Researcher: The binder covers a mostly helical, highly charged surface of the target, a DUF302 domain-containing protein from Litorimonas.

Target sequence: MKYLYTTLCLAALVSACSPSDTAQQTNLAAASTNIMTTNASFDTVETNLRQALQKRNLKLFTVVDHGEGAKSVGMDIGQSKLFIFGNPKSGTPLMMESREMGLELPMKILVFENKQGEIGLRRTDIKALSDEYSLTDQAERIQKIDMTLSAISEEAVSGSQ

Starting minibinder, 63 residues: SKEEILKILQEADKEMHQEFDDVFEALLEIKRKSGEADEAIEAFLKAEEEATRAFDAMIKALQ

Backbone model:
């Protein structure tokens, strides 16, 4: 009787929090969403990206227009913009643990035209940076930032309007 | 109208993300004070991800 009760409780916990699904989904999201391509236009991706930032109350600090920079020296890389954005509330704890993270922050998303003429998106890999800077006390923040960047990236490329 | 409903959903989406951020910070504070919140934080982040996708899907469907 106690043995069956204990077994049922453990089975319910495992079913509610499937480790394989959660672990596989998290790993795939981290690997698959740092770099994306889309058939949407550059202007659509930029519009969607700006909306994804605004609804999250993320401050867009600056946009570096690499495409215009190239044209200013007589070269052509197509459209390319680096969006630099963040929230000090989420970034400051990382820099409290490692001041050198100030080189890597704020977060960034590059929207660009690749050599095939497709629109691509590449974003900060915060999990890789956490490993590089040995951010051992920030696992939950790193996970939330990575999830947020993945969601922003997906919304930017999904082609609404 | 469809435009009015879309506006309501977009404002609710913005408020939801602010609330997610506030709850996350509160959960981290609980962990700092008690040392125990890992399961709650993990469950919360999963719930946030699901809700975020659901709202994006609803808004996209109405645009």
């Amino acid at each position: 009787m106690k043995y069956l009760y204990t077994t049922l409780c453990l089975a319910a916990l495992v079913s509610a929090c499937s480790p394989s699904d959660t672990a596989q989904q998290t790993n795939l999201a981290a690997a698959s969403t740092n770099i994306m391509t889309t058939n949407a236009s550059f202007d659509t991706v930029e519009t969607n990206l700006r909306q994804a930032l605004q609804k999250r109350n993320l401050k867009l600090f600056t946009v570096v227009d690499h495409g215009e920079g190239a044209k200013s020296v007589g070269m052509d890389i197509g459209q390319s913009k680096l969006f630099i954005f963040g929230n000090p509330k989420s970034g400051t704890p990382l820099m409290m643990e490692s001041r050198e993270m100030g080189l890597e922050l704020p977060m960034k998303i590059l929207v660009f035209e690749n050599k095939q003429g497709e629109i691509g998106l590449r974003r900060t890999d915060i999990k890789a940076l956490s490993d590089e800077y040995s951010l051992t006390d920030q696992a939950e923040r790193i996970q939330k930032i990575d999830m947020t960047l993945s969601a922003i990236s997906e919304e930017a490329v999904s082609g609404s309007q | 109208s469809k435009e009015e409903i879309l506006k309501i959903l977009q404002e609710a989406d913005k408020e939801m993300h602010q609330e997610f951020d506030d709850v996350f910070e509160a959960l981290l504070e609980i962990k700092r004070k008690s040392g125990e919140a890992d399961e709650a934080i993990e469950a919360f982040l999963k719930a946030e991800e699901e809700a975020t996708r659901a709202f994006d899907a609803m808004i996209k469907a109405l645009q």

How do they meet?

Modeller: Binder helix 1 runs past target K55, R56 and N57 toward E140, R141 and K144. Helix 2 also meets target E140 and K144, along with Q143, M147, E154 and E155. All structures and binding changes here are computed, with no measurement to confirm them. Each variant carries substitutions in the binder and is compared with the working design, the best so far.

Researcher: Is D13T/K14D/L45Q predicted to gain affinity?

Modeller: No, predicted affinity falls sharply. T13 loses the salt bridge to target K55, and D14 moves from K55 to N57 as the pose shifts. Q45 hydrogen-bonds to the target's E140 backbone but puts a polar group where leucine lay against Q143, K144 and M147. Either the lost bridge or the lost hydrophobicity could contribute.

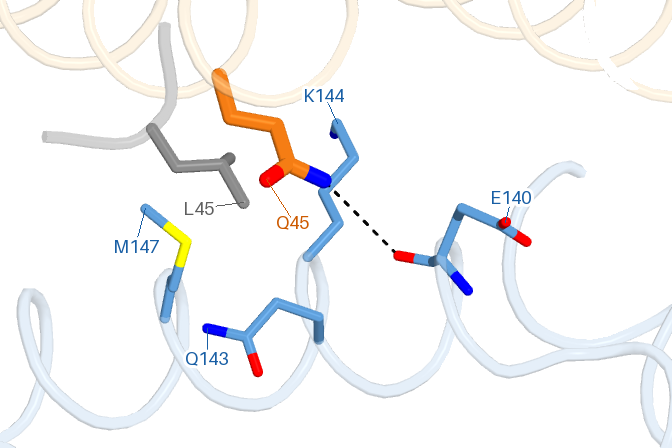
L45Q beside target E140, Q143, K144 and M147, with the old side chain gray, the new one orange and target residues blue. Only one of the repeated predictions is pictured each time, with dashes for its possible hydrogen bonds; a bond that most other predictions lack is treated as absent in the text.

Researcher: Does the E42Q/E50R variant bind more tightly in the model?

Modeller: Yes, it is predicted to, and it becomes the working design. Neither glutamate had a steady contact. Q42 now hydrogen-bonds to target Q143, while R50 only grazes target V14. The hydrogen bond is a plausible reason, though the substitutions are not separated.

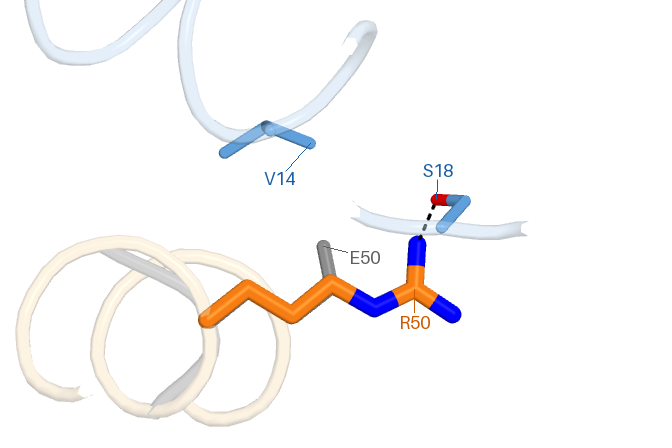
E50R near target V14 and S18, with the old binder overlaid on the new pose.

Researcher: E19F/D38S/D56R: keep or toss?

Modeller: Keep; predicted binding improves, so these carry forward. D38 sat near target E140 and D56 near E155, acid against acid. Serine removes the first repulsion, and arginine replaces the second with salt bridges to E154 and E155. Better charge matching may outweigh what is lost: position 19's contact with target Y3 and binder K60's hydrogen bonds.

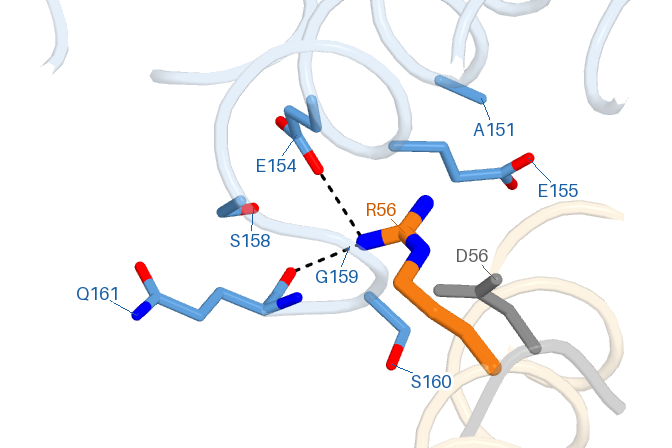
D56R beside target E154, E155 and S158.

Researcher: Tighter or looser after D13W/E15L/R56Y?

Modeller: Looser, by prediction. W13 rests on target K55 and E155, and Y56 hydrogen-bonds to S158 and the E155 backbone, but both positions give up their salt bridges. Aromatic contact apparently does not compensate. Position 15 stays off the interface.

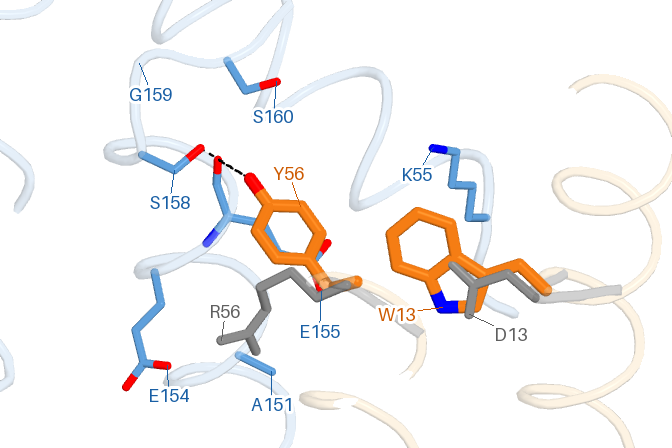
R56Y and D13W with target K55, E154, E155 and S158.

Researcher: If the working design acquires H17Q/F20M, which way does binding move?

Modeller: Downward, the model suggests. Histidine lay against target K55 and R56, whereas glutamine keeps only R56. Position 20 has no steady contact either way. The pose shifts, and the binder's own R56 loses its bridge to target E155.

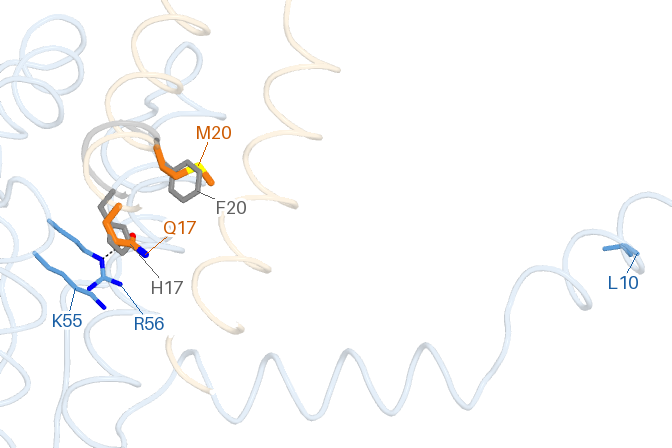
H17Q and F20M with target L10, K55 and R56.

Researcher: Does K31L/Q42K/R56Y gain affinity?

Modeller: No, it is predicted to lose a great deal, and no reliable pose emerges. The old residues bridged to target E140, hydrogen-bonded to Q143 and bridged to E154 and E155, respectively. Disturbing them together may be too much, but the new contacts are unknown.

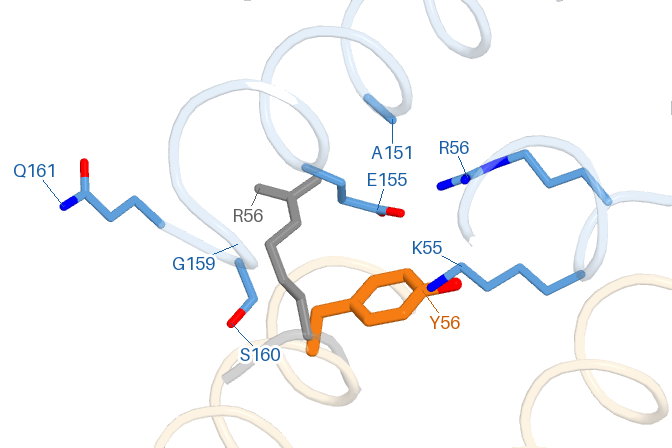
R56Y near target A151 and E155, with the variant overlaid on the earlier design's pose.

Researcher: Does D13E/K46Q bind more tightly than the working design?

Modeller: No, about as tightly in the prediction, so it is not adopted. The longer acid keeps the salt bridge to target K55 but also approaches the like-charged E155. Position 46 has no steady contact before or after.

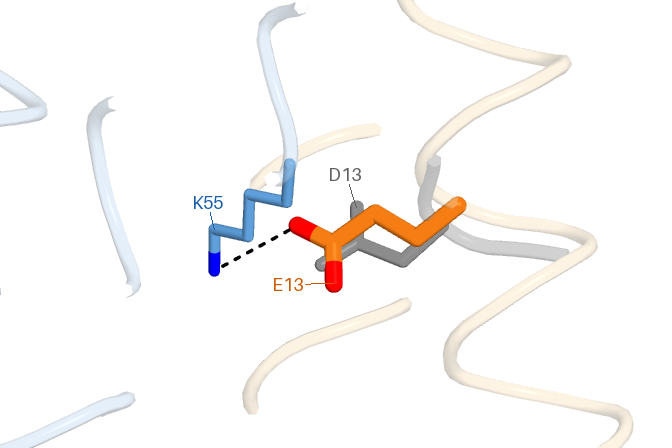
D13E beside target K55.

Researcher: Keep or toss H17Y/D21W/R56Q?

Modeller: Toss; modelled binding is much worse. Y17 keeps histidine's contacts and adds a hydrogen bond to target R56. However, W21 merely lies against target S90 and K144, where aspartate formed a salt bridge to K144. Q56 trades its bridges for a hydrogen bond to target E155. The lost charge pairs are likely suspects.

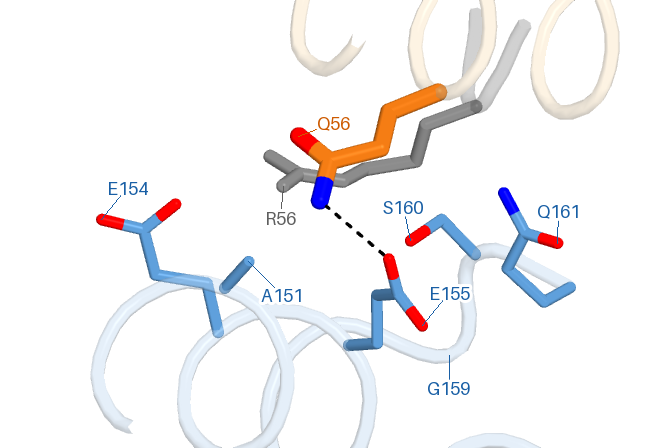
R56Q beside target E154 and E155.

Researcher: Is binding tighter or looser with E25P/L28F/F55Y?

Modeller: Much looser, as computed. F28 contacts target E140 and R141 more fully than leucine did, and Y55 reaches target L13. But P25 loses the salt bridge to target R141, and proline, lacking a backbone NH, may distort helix 1. The pose shifts, and binder F24 comes away from target E140 and R141.

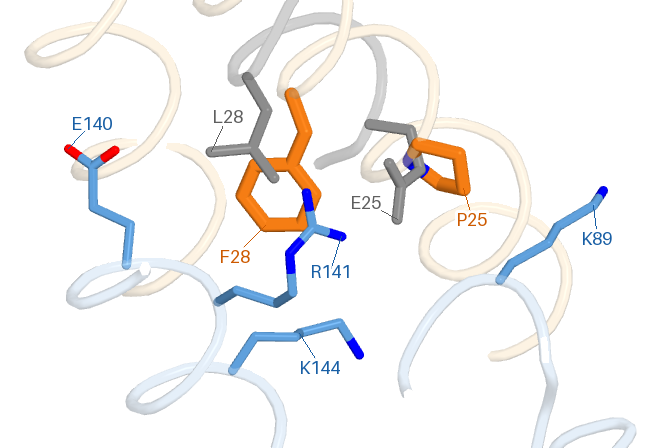
L28F and E25P with target K89, E140, R141 and K144.

Researcher: Suppose the working design takes D13E/A54R. Where does binding go?

Modeller: Probably nowhere; the prediction is about flat, and the working design stays. The pose shifts, but E13 again preserves the bridge to target K55 while nearing E155. Position 54 remains off the interface.

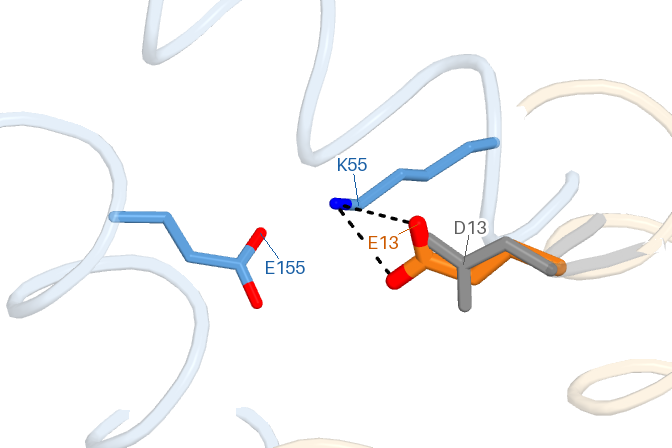
D13E with target K55 and E155.

Researcher: Is K14W/K60S an affinity gain?

Modeller: No, it reduces predicted affinity. Tryptophan lies against target K55, as lysine did, and S60 loses a faint contact with target S158. The pose shifts, but these contacts do not clearly explain the decline.

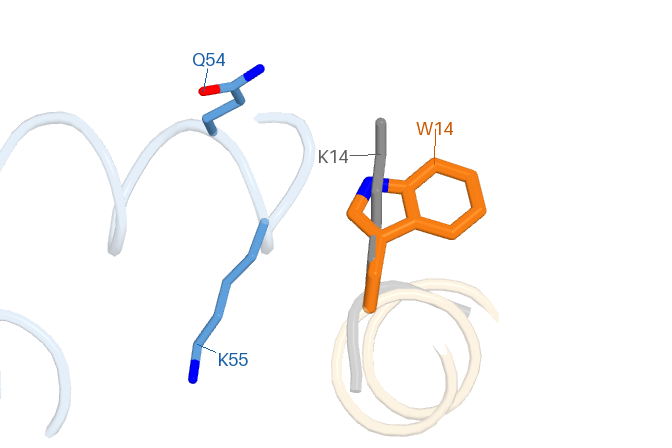
K14W beside target Q54 and K55.

Researcher: Does the F19M/E48L variant hold the target more tightly?

Modeller: No, far less tightly in the model. E48 formed a salt bridge with target K144, which leucine hardly reaches, and binder R56 loses its bridge to target E155. Position 19 has no steady contact either way, so losing the acid at 48 is the likelier cause.

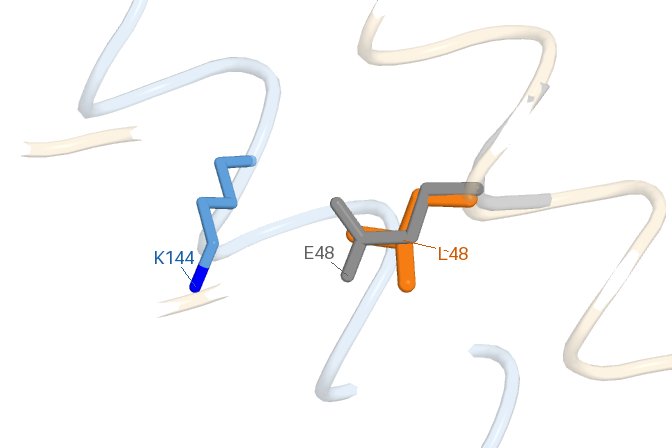
E48L beside target K144.

Researcher: R50E/R53K/R56D: keep or toss, binding-wise?

Modeller: Either; predicted binding is about the same, and the working design stands. Position 50 has no steady contact, and K53 loses a marginal one with target E154. D56 replaces the salt bridges with a like-charge approach to target E155, while binder K60 gains a hydrogen bond to target S158. That may compensate, and it suggests the bridges from position 56 are dispensable.

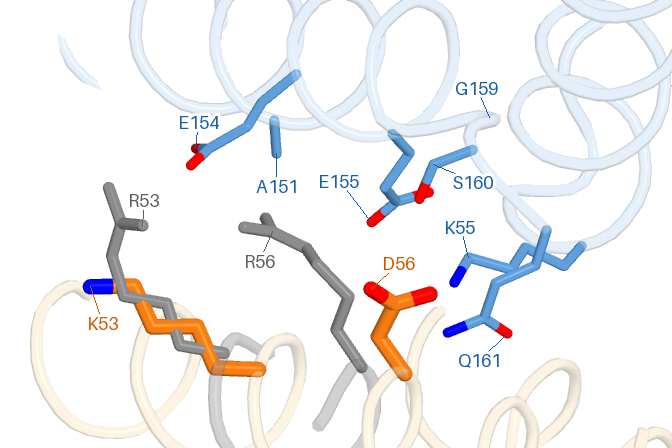
R56D and R53K near target E154 and E155.

Researcher: Tighter or looser following F20L/D21S/F55L?

Modeller: Far looser by prediction, with no dependable placement of the binder. Serine cannot replace D21's salt bridge to target K144. Neither phenylalanine had a steady target contact, though shrinking both could disturb the binder's own packing.

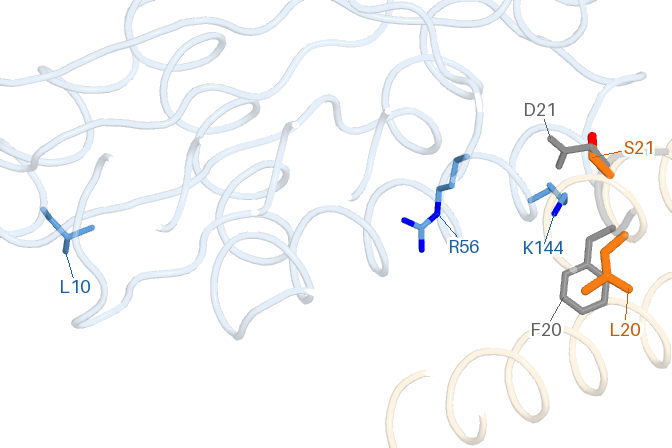
D21S and F20L with target L10, R56 and K144.

Researcher: Which direction would M16H/F19L/D21E move binding?

Modeller: Downward, according to the model. E21 retains the bridge to target K144, and positions 16 and 19 stay off the interface. The pose shifts, perhaps to accommodate the longer acid, but the contacts leave the cause open.

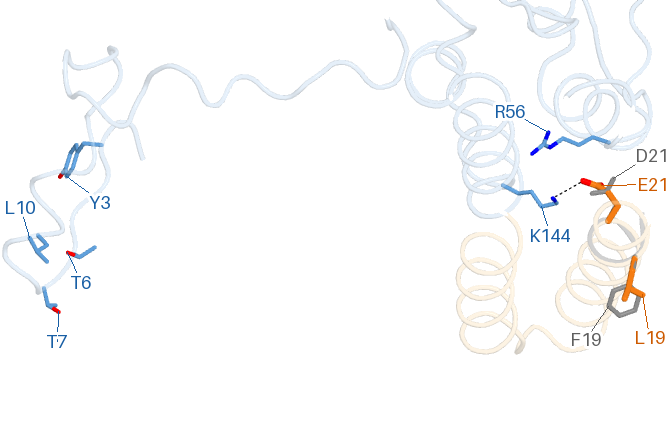
D21E and F19L with target Y3, L10, R56 and K144.

Researcher: Does F20K/A51S/R56L improve affinity?

Modeller: No, computed affinity drops. L56 touches target E154 and E155 without arginine's charge pairing, and the pose shifts. Positions 20 and 51 have no steady target contact. Since an earlier variant tolerated losing those bridges, lysine in place of the hydrophobic F20 may matter too.

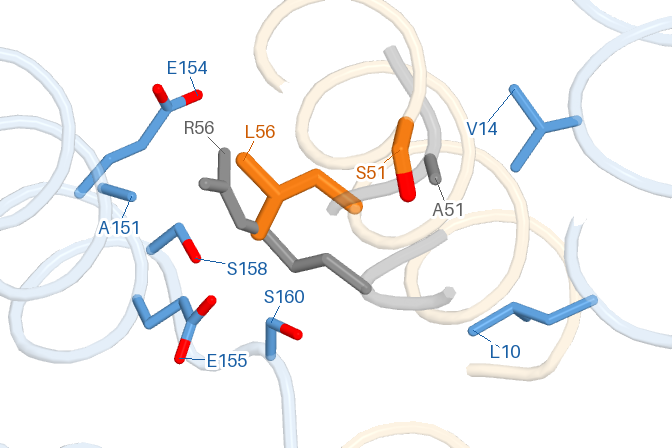
R56L and A51S with target L10, V14, E154 and E155.

Researcher: Does D13E/I30E/F44N bind more tightly than the working design?

Modeller: Yes, more tightly in the prediction, and it takes over as the working design. E13 keeps the bridge to target K55 and nears E155, as it did in the variants that made no difference. That points toward I30E or F44N, yet neither position has a steady target contact before or after. The pose shifts, but the contacts do not explain the gain.

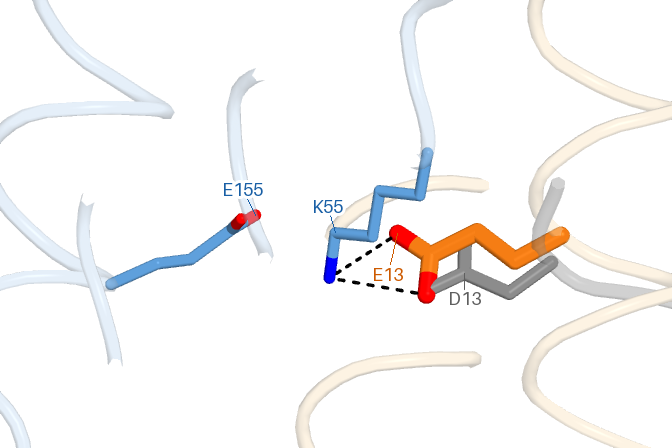
D13E near target K55 and E155.

Researcher: Keep or toss D21K/L45A/R56K?

Modeller: Toss; predicted binding worsens greatly, and the model finds no convincing pose. K21 puts a positive charge where aspartate paired with target K144. Alanine removes most of the side chain that covered target Q143, K144 and M147. Both look more disruptive than K56, which keeps the charge arginine presented to target E154 and E155.

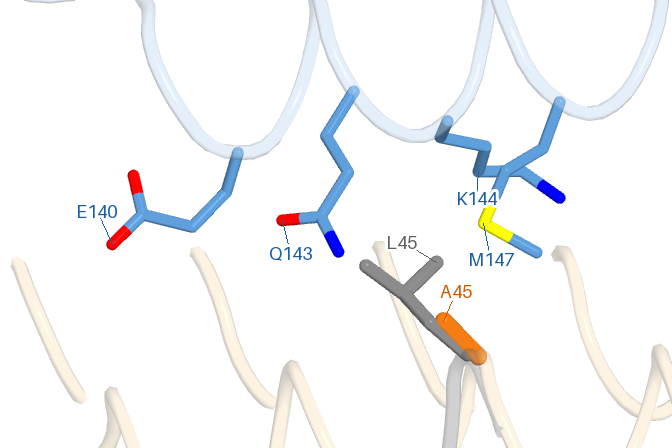
L45A near target Q143, K144 and M147, with the variant overlaid on the earlier design's pose.

Researcher: Tighter or looser with Q18A/K31H/A43E?

Modeller: Much looser in the model, again without a trustworthy pose. Alanine cannot make Q18's hydrogen bond to target N57. Histidine, shorter and mostly uncharged, is a poor substitute for K31 in its bridge to target E140. A43 had no steady contact. No single substitution can be blamed.

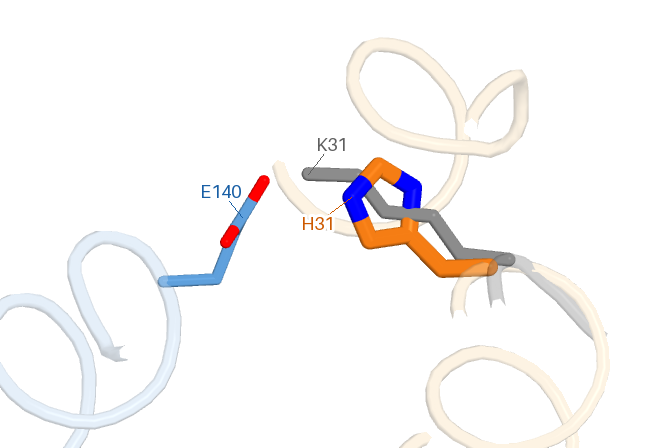
K31H near target E140, with the variant overlaid on the earlier design's pose.

Researcher: Which design comes out best overall?

Modeller: The one carrying D13E/E19F/I30E/D38S/E42Q/F44N/E50R/D56R. It is predicted to bind far better than the start, with a confidently modelled interface.

Final sequence: SKEEILKILQEAEKEMHQFFDDVFEALLEEKRKSGEASEAIQANLKAEERATRAFRAMIKALQ

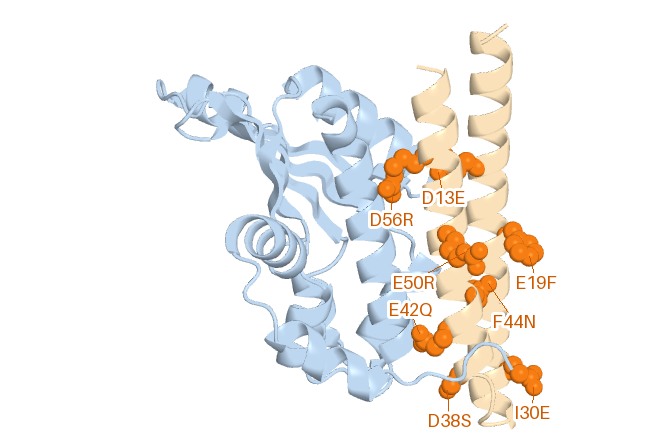
The whole final complex, with the target pale blue, the binder pale orange and side chains that differ from the start as orange spheres.

Researcher: What does this target want from a binder?

Modeller: The predictions favor matched charges around a small hydrophobic patch, although substitutions came in groups and individual roles are inferred. Target K144 is central, paired with binder D21 and E48 and flanked by F24 and L45, with the leucine also covering target Q143 and M147. Around that, they favor aspartate or glutamate at binder position 13 for target K55, glutamate at 25 for R141, and lysine at 31 for E140.

Binder H17 lies against target R56, while glutamines at 18 and 42 offer hydrogen bonds to target N57 and Q143. Neutral serine at 38 avoids repelling target E140. Arginine at 56 suits target E154 and E155, though a variant with aspartate there fares about as well.

The predictions disfavor variants that remove the acids facing target K144, shrink L45 or make it polar, put proline in helix 1, or trade salt bridges for aromatic bulk. Positions off the interface also deserve care: every variant replacing binder F20 is predicted to bind worse.